Researcher: A site on a retroviral aspartyl protease mixes acidic loops, hydrophobic side chains and exposed strand backbone. An antibody has to cover the greasy parts while leaving the polar groups with partners or water. Here is the target: MGLFEVQVGVGRMGTDETATIGALVDTGAAHSVMPESLLKRLGLSPLEYRPYSIADGSEVEYGYGIARFSYEGREFPCPVIFGSEDQFLLGATTLQIFNLMVDPAEEKLVAKPLRARTI

The starting Fv, numbered sequentially along each chain, is: VH: EVQLVESGGGLVQPGGSLRLSCAASGFTIIYALMNWVRQAPGKGLEWVGEIRKYSSIITTHYAESVKGRFTISRDDSKNSLYLQMNSLKTEDTAVYYCARQGIGFRTRDSSYSEESPWGQGTTVTVSS VL: DIVMTQTPLSLSVTPGQPASISCKSSQSLVAGTGHDSLNWVLQKPGQSPQRLIYEASNRDSGVPDRFSGSGSGTDFTLKISRVEAEDVGVYYCMQDLRYYTFGQGTKLEIK

This is the structural model for those sequences.
């Protein structure tokens, strides 16, 4: 179950073409998921394929790759799943890479302090 | 050729019900944010509600004026959007449009957007 | 809710003269991408609405370059450098940052 939508930029590493995407923030999803057709239009190709069990018990393979994500003037390479055409999800790994956390009261993303684990 | 065609409008008594349809062609509604917008006679545009699917999650949101009375749904196999209107009031009299917002793309030097069509509308009249 | 306020509500313009429409929002329309979620929509007489401008300043395909959008944050302007007879209709600003909200509309007429 998602929390709220945010606008993010999505593109291919090494290029400047960026799609403006409304994505549902879903901290229950490990990786962000974007439609395969959109990612391919941006010039991305899967690095590998991963099997998924879906609700009817069958297995489906989804592509896995790296996309350039942009948010509030920052850009990072993030894992992305080449998903179904109805999937626009911003997952937990992308939030961690951006050092963001959810403010559920305000339904927005906020910065969190970085903590180094030196011990 | 991206198109939206609304249908199902008509005359209905206050308290009645009506179901509008919006058929899409030239694109799939599966990943689109779809909206219903209405325009009362001689008035401006008023947002009615939205529907979007995020994987297995379908989200809908409604204007306060219709919340609890109107329900938006979709049928992906028919590439169609629906508006179920219950407990209709005379102030619901309007032309009803469905609309899609296309994805925007930009580079350093330029920007462009997918087509963002509105349908031609279907008229709902609620009068006693 | 985000409230959109347009001024003026009506314009009567001599052909060839400029026109300007103001739109103000009750809160910032800047999206996570850094761009403004503000659109301009035209409804010509007897027609359905059509988008002219997206992201505050970008013209849709086929929109003449005499139309220009500007502004950011909460204050936005649509300008028509030289009004033509075909520009008659009602112009709406519309935010799409959170749901849709429309301004009241500005009716443009030729005098």
């Amino acid at each position: 179950m998602g929390l709220f939508e945010v606008q993010v930029g999505v593109g291919r590493m090494g290029t400047d073409e960026t799609a403006t995407i409304g994505a549902l923030v879903d901290t229950g999803a490990a990786h962000s998921v974007m439609p395969e057709s959109l990612l391919k239009r941006l010039g991305l190709s899967p690095l590998e394929y991963r099997p998924y069990s879906i609700a009817d018990g069958s297995e489906v393979e989804y592509g896995y790759g790296i996309a350039r994500f942009s948010y509030e003037g920052r850009e990072f390479p993030c894992p992305v799943i080449f998903g179904s055409e109805d999937q626009f999800l911003l997952g937990a790994t992308t939030l961690q890479i951006f050092n963001l956390m959810v403010d559920p009261a305000e339904e927005k993303l906020v910065a969190k302090p970085l903590r180094a684990r030196t011990i | 050729e991206v198109q939206l065609v609304e249908s199902g409008g008509g005359l209905v008594q206050p308290g009645g019900s009506l179901r509008l349809s919006c058929a899409a062609s030239g694109f799939t509604i599966i990943y689109a944010l779809m909206n219903w917008v209405r325009q009362a006679p001689g008035k401006g545009l008023e947002w009615v509600g939205e529907i979007r699917k995020y994987s297995s999650i379908i989200t809908t949101h409604y204007a306060e004026s219709v919340k609890g009375r109107f329900t938006i749904s979709r049928d992906d196999s028919k590439n169609s959007l629906y508006l179920q209107m219950n407990s209709l009031k005379t102030e619901d009299t309007a032309v009803y449009y469905c609309a899609r917002q296309g994805i925007g793309f930009r580079t350093r030097d330029s920007s462009y957007s997918e087509e963002s069509p509105w349908g031609q509308g279907t008229t709902v009249t609620v009068s006693s | 809710d985000i409230v959109m306020t347009q001024t003026p509500l009506s314009l009567s313009v001599t052909p060839g003269q400029p026109a300007s429409i103001s739109c103000k929002s009750s809160q910032s329309l800047v999206a996570g991408t850094g761009h403004d979620s503000l659109n301009w929509v035209l409804q010509k007489p007897g027609q359905s609405p059509q988008r002219l401008i997206y992201e505050a300043s970008n013209r849709d395909s086929g929109v003449p370059d005499r139309f220009s959008g500007s502004g950011s944050g909460t204050d936005f302007t649509l300008k028509i450098s030289r009004v033509e007879a075909e520009d008659v209709g009602v112009y709406y600003c519309m935010q799409d940052l959170r749901y849709y909200t429309f301004g009241q509309g500005t009716k443009l007429e030729i005098k």

Modeller: All structures here are computed, and whether a replacement helps or harms binding is a prediction that no measurement has checked. Each trial is compared with the reference, meaning the best design so far.

Researcher: What does heavy K53Y do in CDR-H2?

Modeller: It ranks worse. The lysine lies against target D86 and forms a salt bridge with it. A neutral tyrosine cannot supply that charge, which may be the cost, but its modelled position is too uncertain to interpret.

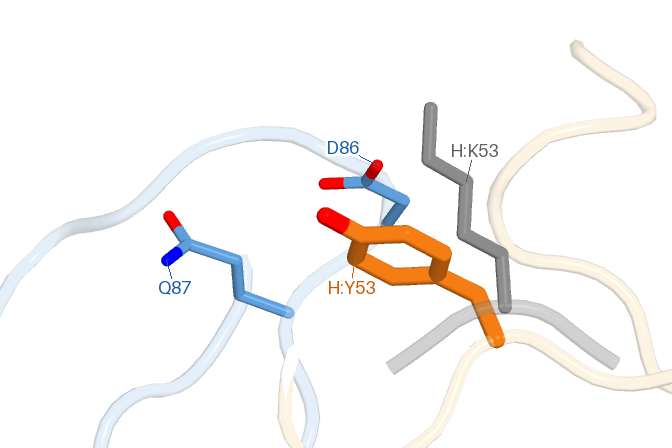
Heavy K53Y is overlaid on the earlier pose near target D86 and Q87, with the old side chain gray, the new one orange and target residues blue. Here and below, any dashes link polar atoms that lie close in one sampled model; the text counts only contacts that most of the models share.

Researcher: And heavy Y31G, in CDR-H1?

Modeller: That ranks far better and becomes the reference. The tyrosine rests on target E85, whereas glycine only grazes target E85, D86 and F88. Hydrogen bonds from heavy S55 to target Q87 and from heavy R106 to target T20 also disappear, so the contacts do not explain the gain. Perhaps the ring crowds this acidic loop.

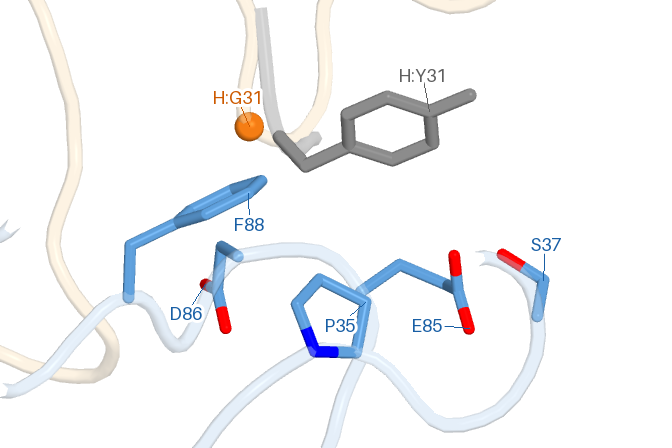
Heavy Y31G is shown with target P35, S37, E85, D86 and F88.

Researcher: How does heavy F105L fare in CDR-H3?

Modeller: It ranks far worse. The phenylalanine nestles against target A19 on a strand and the helical target residues L38, R41 and L42. Leucine has no reliable placement. It is hydrophobic too, so I infer that this patch needs the size or flat shape of the ring.

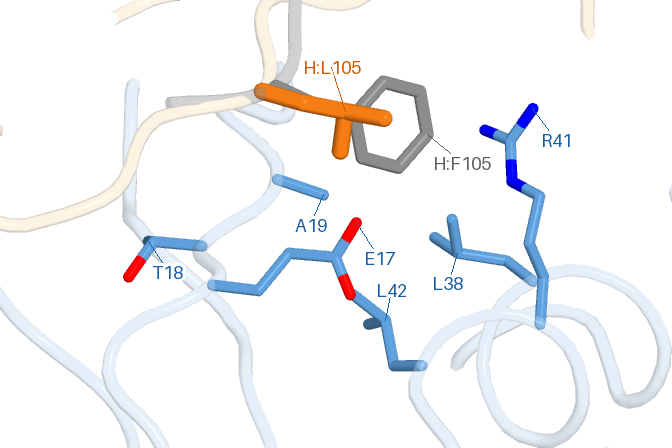
Heavy F105L appears among target A19, L38, R41 and L42.

Researcher: What about a different ring, heavy F105H?

Modeller: Histidine ranks worse. It keeps the contact with target A19 and adds a hydrogen bond to target E17, but gives up the packing against target L38, R41 and L42. The polar bond apparently cannot repay that loss.

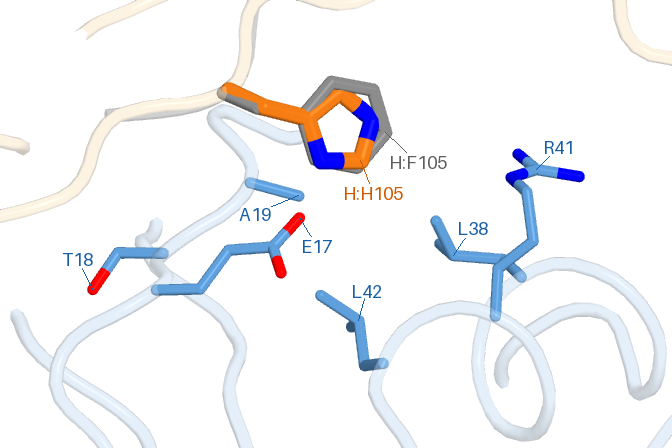
Heavy F105H is drawn with target E17, A19, L38, R41 and L42.

Researcher: Back in CDR-H2, what comes of heavy Y54I?

Modeller: The ranking hardly moves, so tyrosine stays. It hydrogen-bonds to target E5 and leans on target L24 and F88. Isoleucine touches the same residues without the hydrogen bond, while light T33 loses contact with target T20. This suggests that nonpolar bulk does most of the work here.

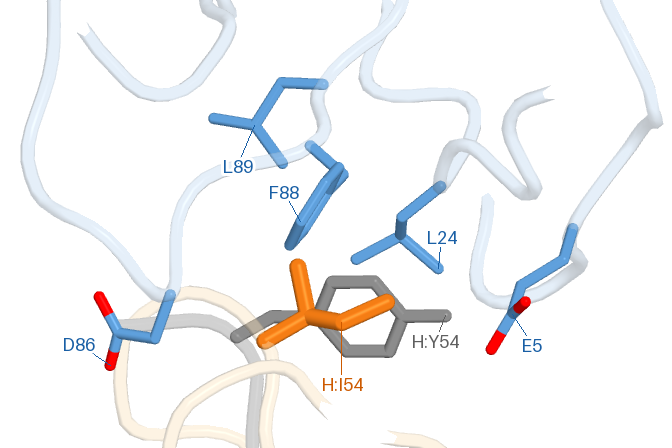
Heavy Y54I is shown beside target E5, L24 and F88.

Researcher: And heavy K53H?

Modeller: It ranks about level, and lysine is retained. In this reference the lysine only brushes target D86, as does histidine, so there seems little to lose. The tyrosine trial starts from a design with the salt bridge in place, which makes the two hard to compare.

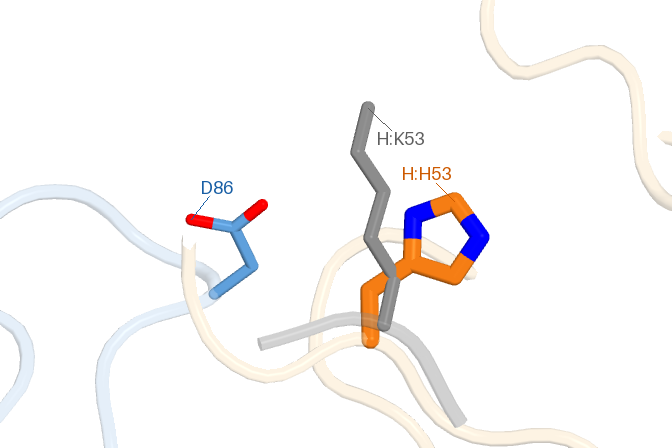
Heavy K53H appears next to target D86.

Researcher: What happens with heavy F105E?

Modeller: This variant ranks far worse. Glutamate could in principle pair with target R41, but no dependable pose emerges. Trading a ring that covers target A19, L38 and L42 for a charge probably sacrifices packing and adds a cost for shedding water.

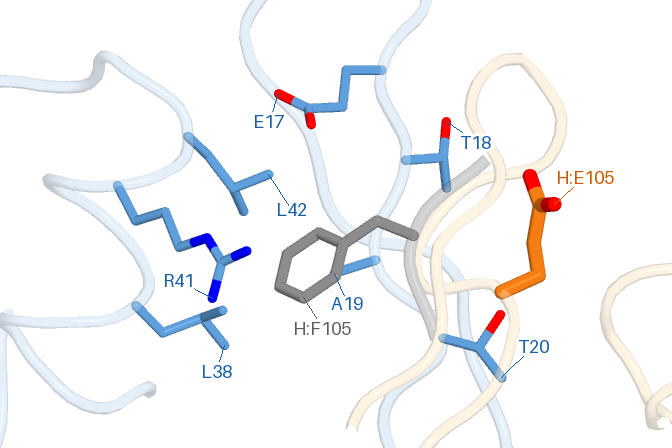
Heavy F105E is overlaid on the earlier pose among target A19, L38, R41 and L42.

Researcher: Further along CDR-H3, how does heavy Y112D do?

Modeller: It ranks worse than the reference. There the tyrosine makes only glancing contact with target R41, while aspartate forms a salt bridge with it. The contacts do not account for the drop, and they show that an added salt bridge need not improve a design.

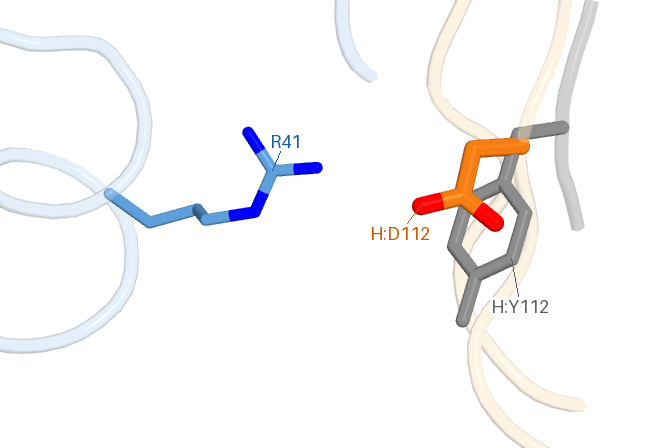
Heavy Y112D is drawn beside target R41.

Researcher: What does heavy R52K do in CDR-H2?

Modeller: It leaves the ranking essentially unchanged, and arginine stays. Both residues form a salt bridge with target E5, hydrogen-bond to the backbone of target G22 and lie against target F88. A positive charge on a long side chain seems to be what matters.

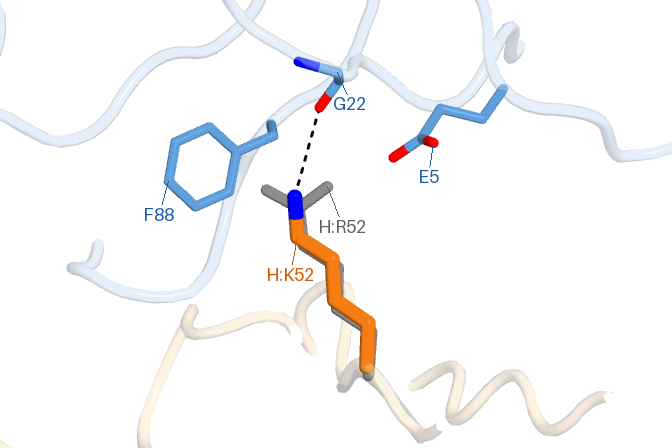
Heavy R52K is shown with target E5, G22 and F88.

Researcher: And heavy G31K, next to the acidic loop?

Modeller: Lysine ranks far worse. Where glycine scarcely meets the target, lysine makes a salt bridge with target E85, a hydrogen bond to target S37 and contact with target F88. Those look attractive, yet both lysine and tyrosine rank well below glycine. I infer that this position needs space or glycine's backbone freedom.

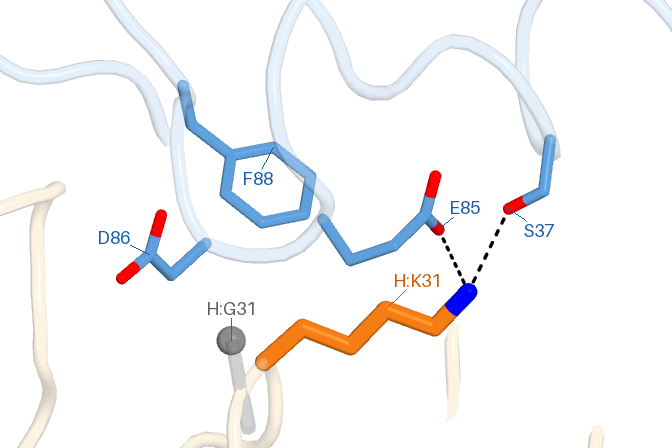
Heavy G31K appears with target S37, E85, D86 and F88.

Researcher: How does heavy Y112N compare?

Modeller: It ranks worse. Asparagine, like tyrosine, only skims target R41, so the contacts offer no reason. Since both aspartate and its neutral counterpart fall short, charge alone is an unlikely cause. The larger ring may help support the shape of CDR-H3.

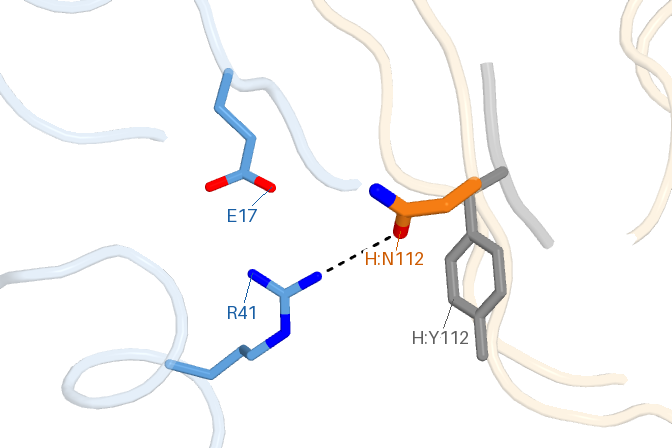
Heavy Y112N is drawn near target E17 and R41.

Researcher: What about heavy S55G in CDR-H2?

Modeller: It ranks better and is carried forward. Serine makes a backbone-to-backbone hydrogen bond with target D86, whereas the glycine backbone bonds to that residue's side chain. Glycine can adopt angles that strain other residues, which may let this turn settle against the target loop.

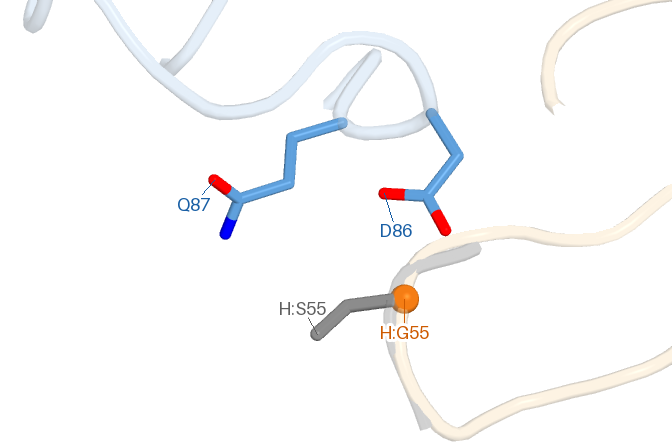
Heavy S55G is shown beside target D86 and Q87.

Researcher: And heavy G104V in CDR-H3?

Modeller: Valine ranks better and joins the reference. Both residues make the same backbone-to-backbone hydrogen bond with target T20, so no new contact explains it. Valine favors an extended backbone and may hold this segment ready to pair with the target strand.

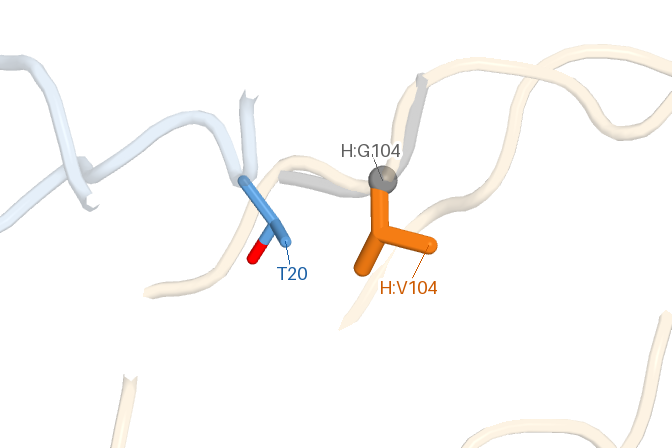
Heavy G104V appears alongside target T20.

Researcher: What is the effect of heavy G55I?

Modeller: The design ranks worse, so glycine remains. In this reference the glycine backbone bonds to both the backbone and side chain of target D86. Isoleucine keeps only the latter bond and adds packing against target Q87. Meanwhile heavy K53 loses its salt bridge to target D86, present again in the reference, and heavy I57 loses contact with target L24. The branched side chain plausibly shifts the loop.

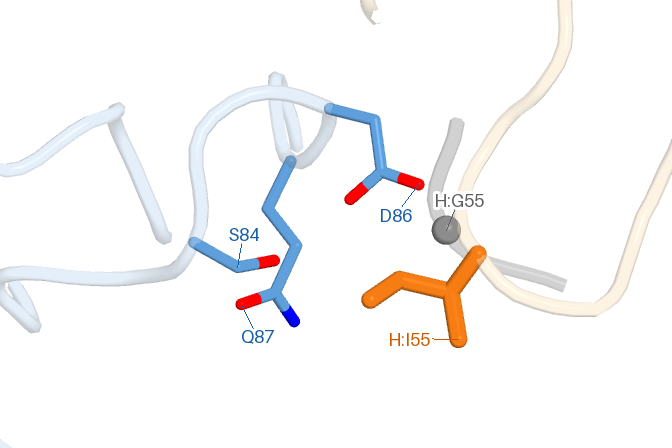
Heavy G55I is drawn with target S84, D86 and Q87.

Researcher: Which design comes out best overall?

Modeller: The one carrying heavy Y31G, S55G and G104V. It ranks far better than the start, and its interface is predicted with confidence. Its sequence is: VH: EVQLVESGGGLVQPGGSLRLSCAASGFTIIGALMNWVRQAPGKGLEWVGEIRKYGSIITTHYAESVKGRFTISRDDSKNSLYLQMNSLKTEDTAVYYCARQGIVFRTRDSSYSEESPWGQGTTVTVSS VL: DIVMTQTPLSLSVTPGQPASISCKSSQSLVAGTGHDSLNWVLQKPGQSPQRLIYEASNRDSGVPDRFSGSGSGTDFTLKISRVEAEDVGVYYCMQDLRYYTFGQGTKLEIK

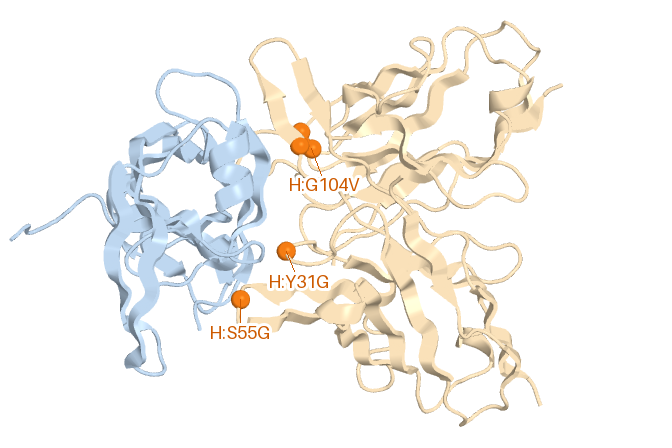
The whole final complex shows the target in pale blue and the binder in pale orange, with side chains that differ from the start as orange spheres.

Researcher: So what does this target want from a binder?

Modeller: The predictions favor a CDR-H3 that pairs with the target strand, using the backbones of heavy V104 and R106 against target T20 and T18. Valine is preferred to glycine at heavy 104. At heavy 105 they favor phenylalanine, spanning target A19, L38, R41 and L42.

In CDR-H2 they favor arginine or lysine at heavy 52 for target E5, and tyrosine or isoleucine at heavy 54 for target L24 and F88. Heavy K53 can pair with target D86, though histidine ties with it when that contact is slight. Glycine does best at heavy 31 and 55, beside the acidic loop. The light chain adds contacts that no trial tests directly, including light G32 with target E72, light T33 with target Q7, V8 and T20, and light R98 with target E107.

The predictions argue against bulk at heavy 31 or 55, tyrosine at heavy 53, smaller or polar residues at heavy 105, and short polar ones in place of heavy Y112, even where a replacement offers a new hydrogen bond or salt bridge.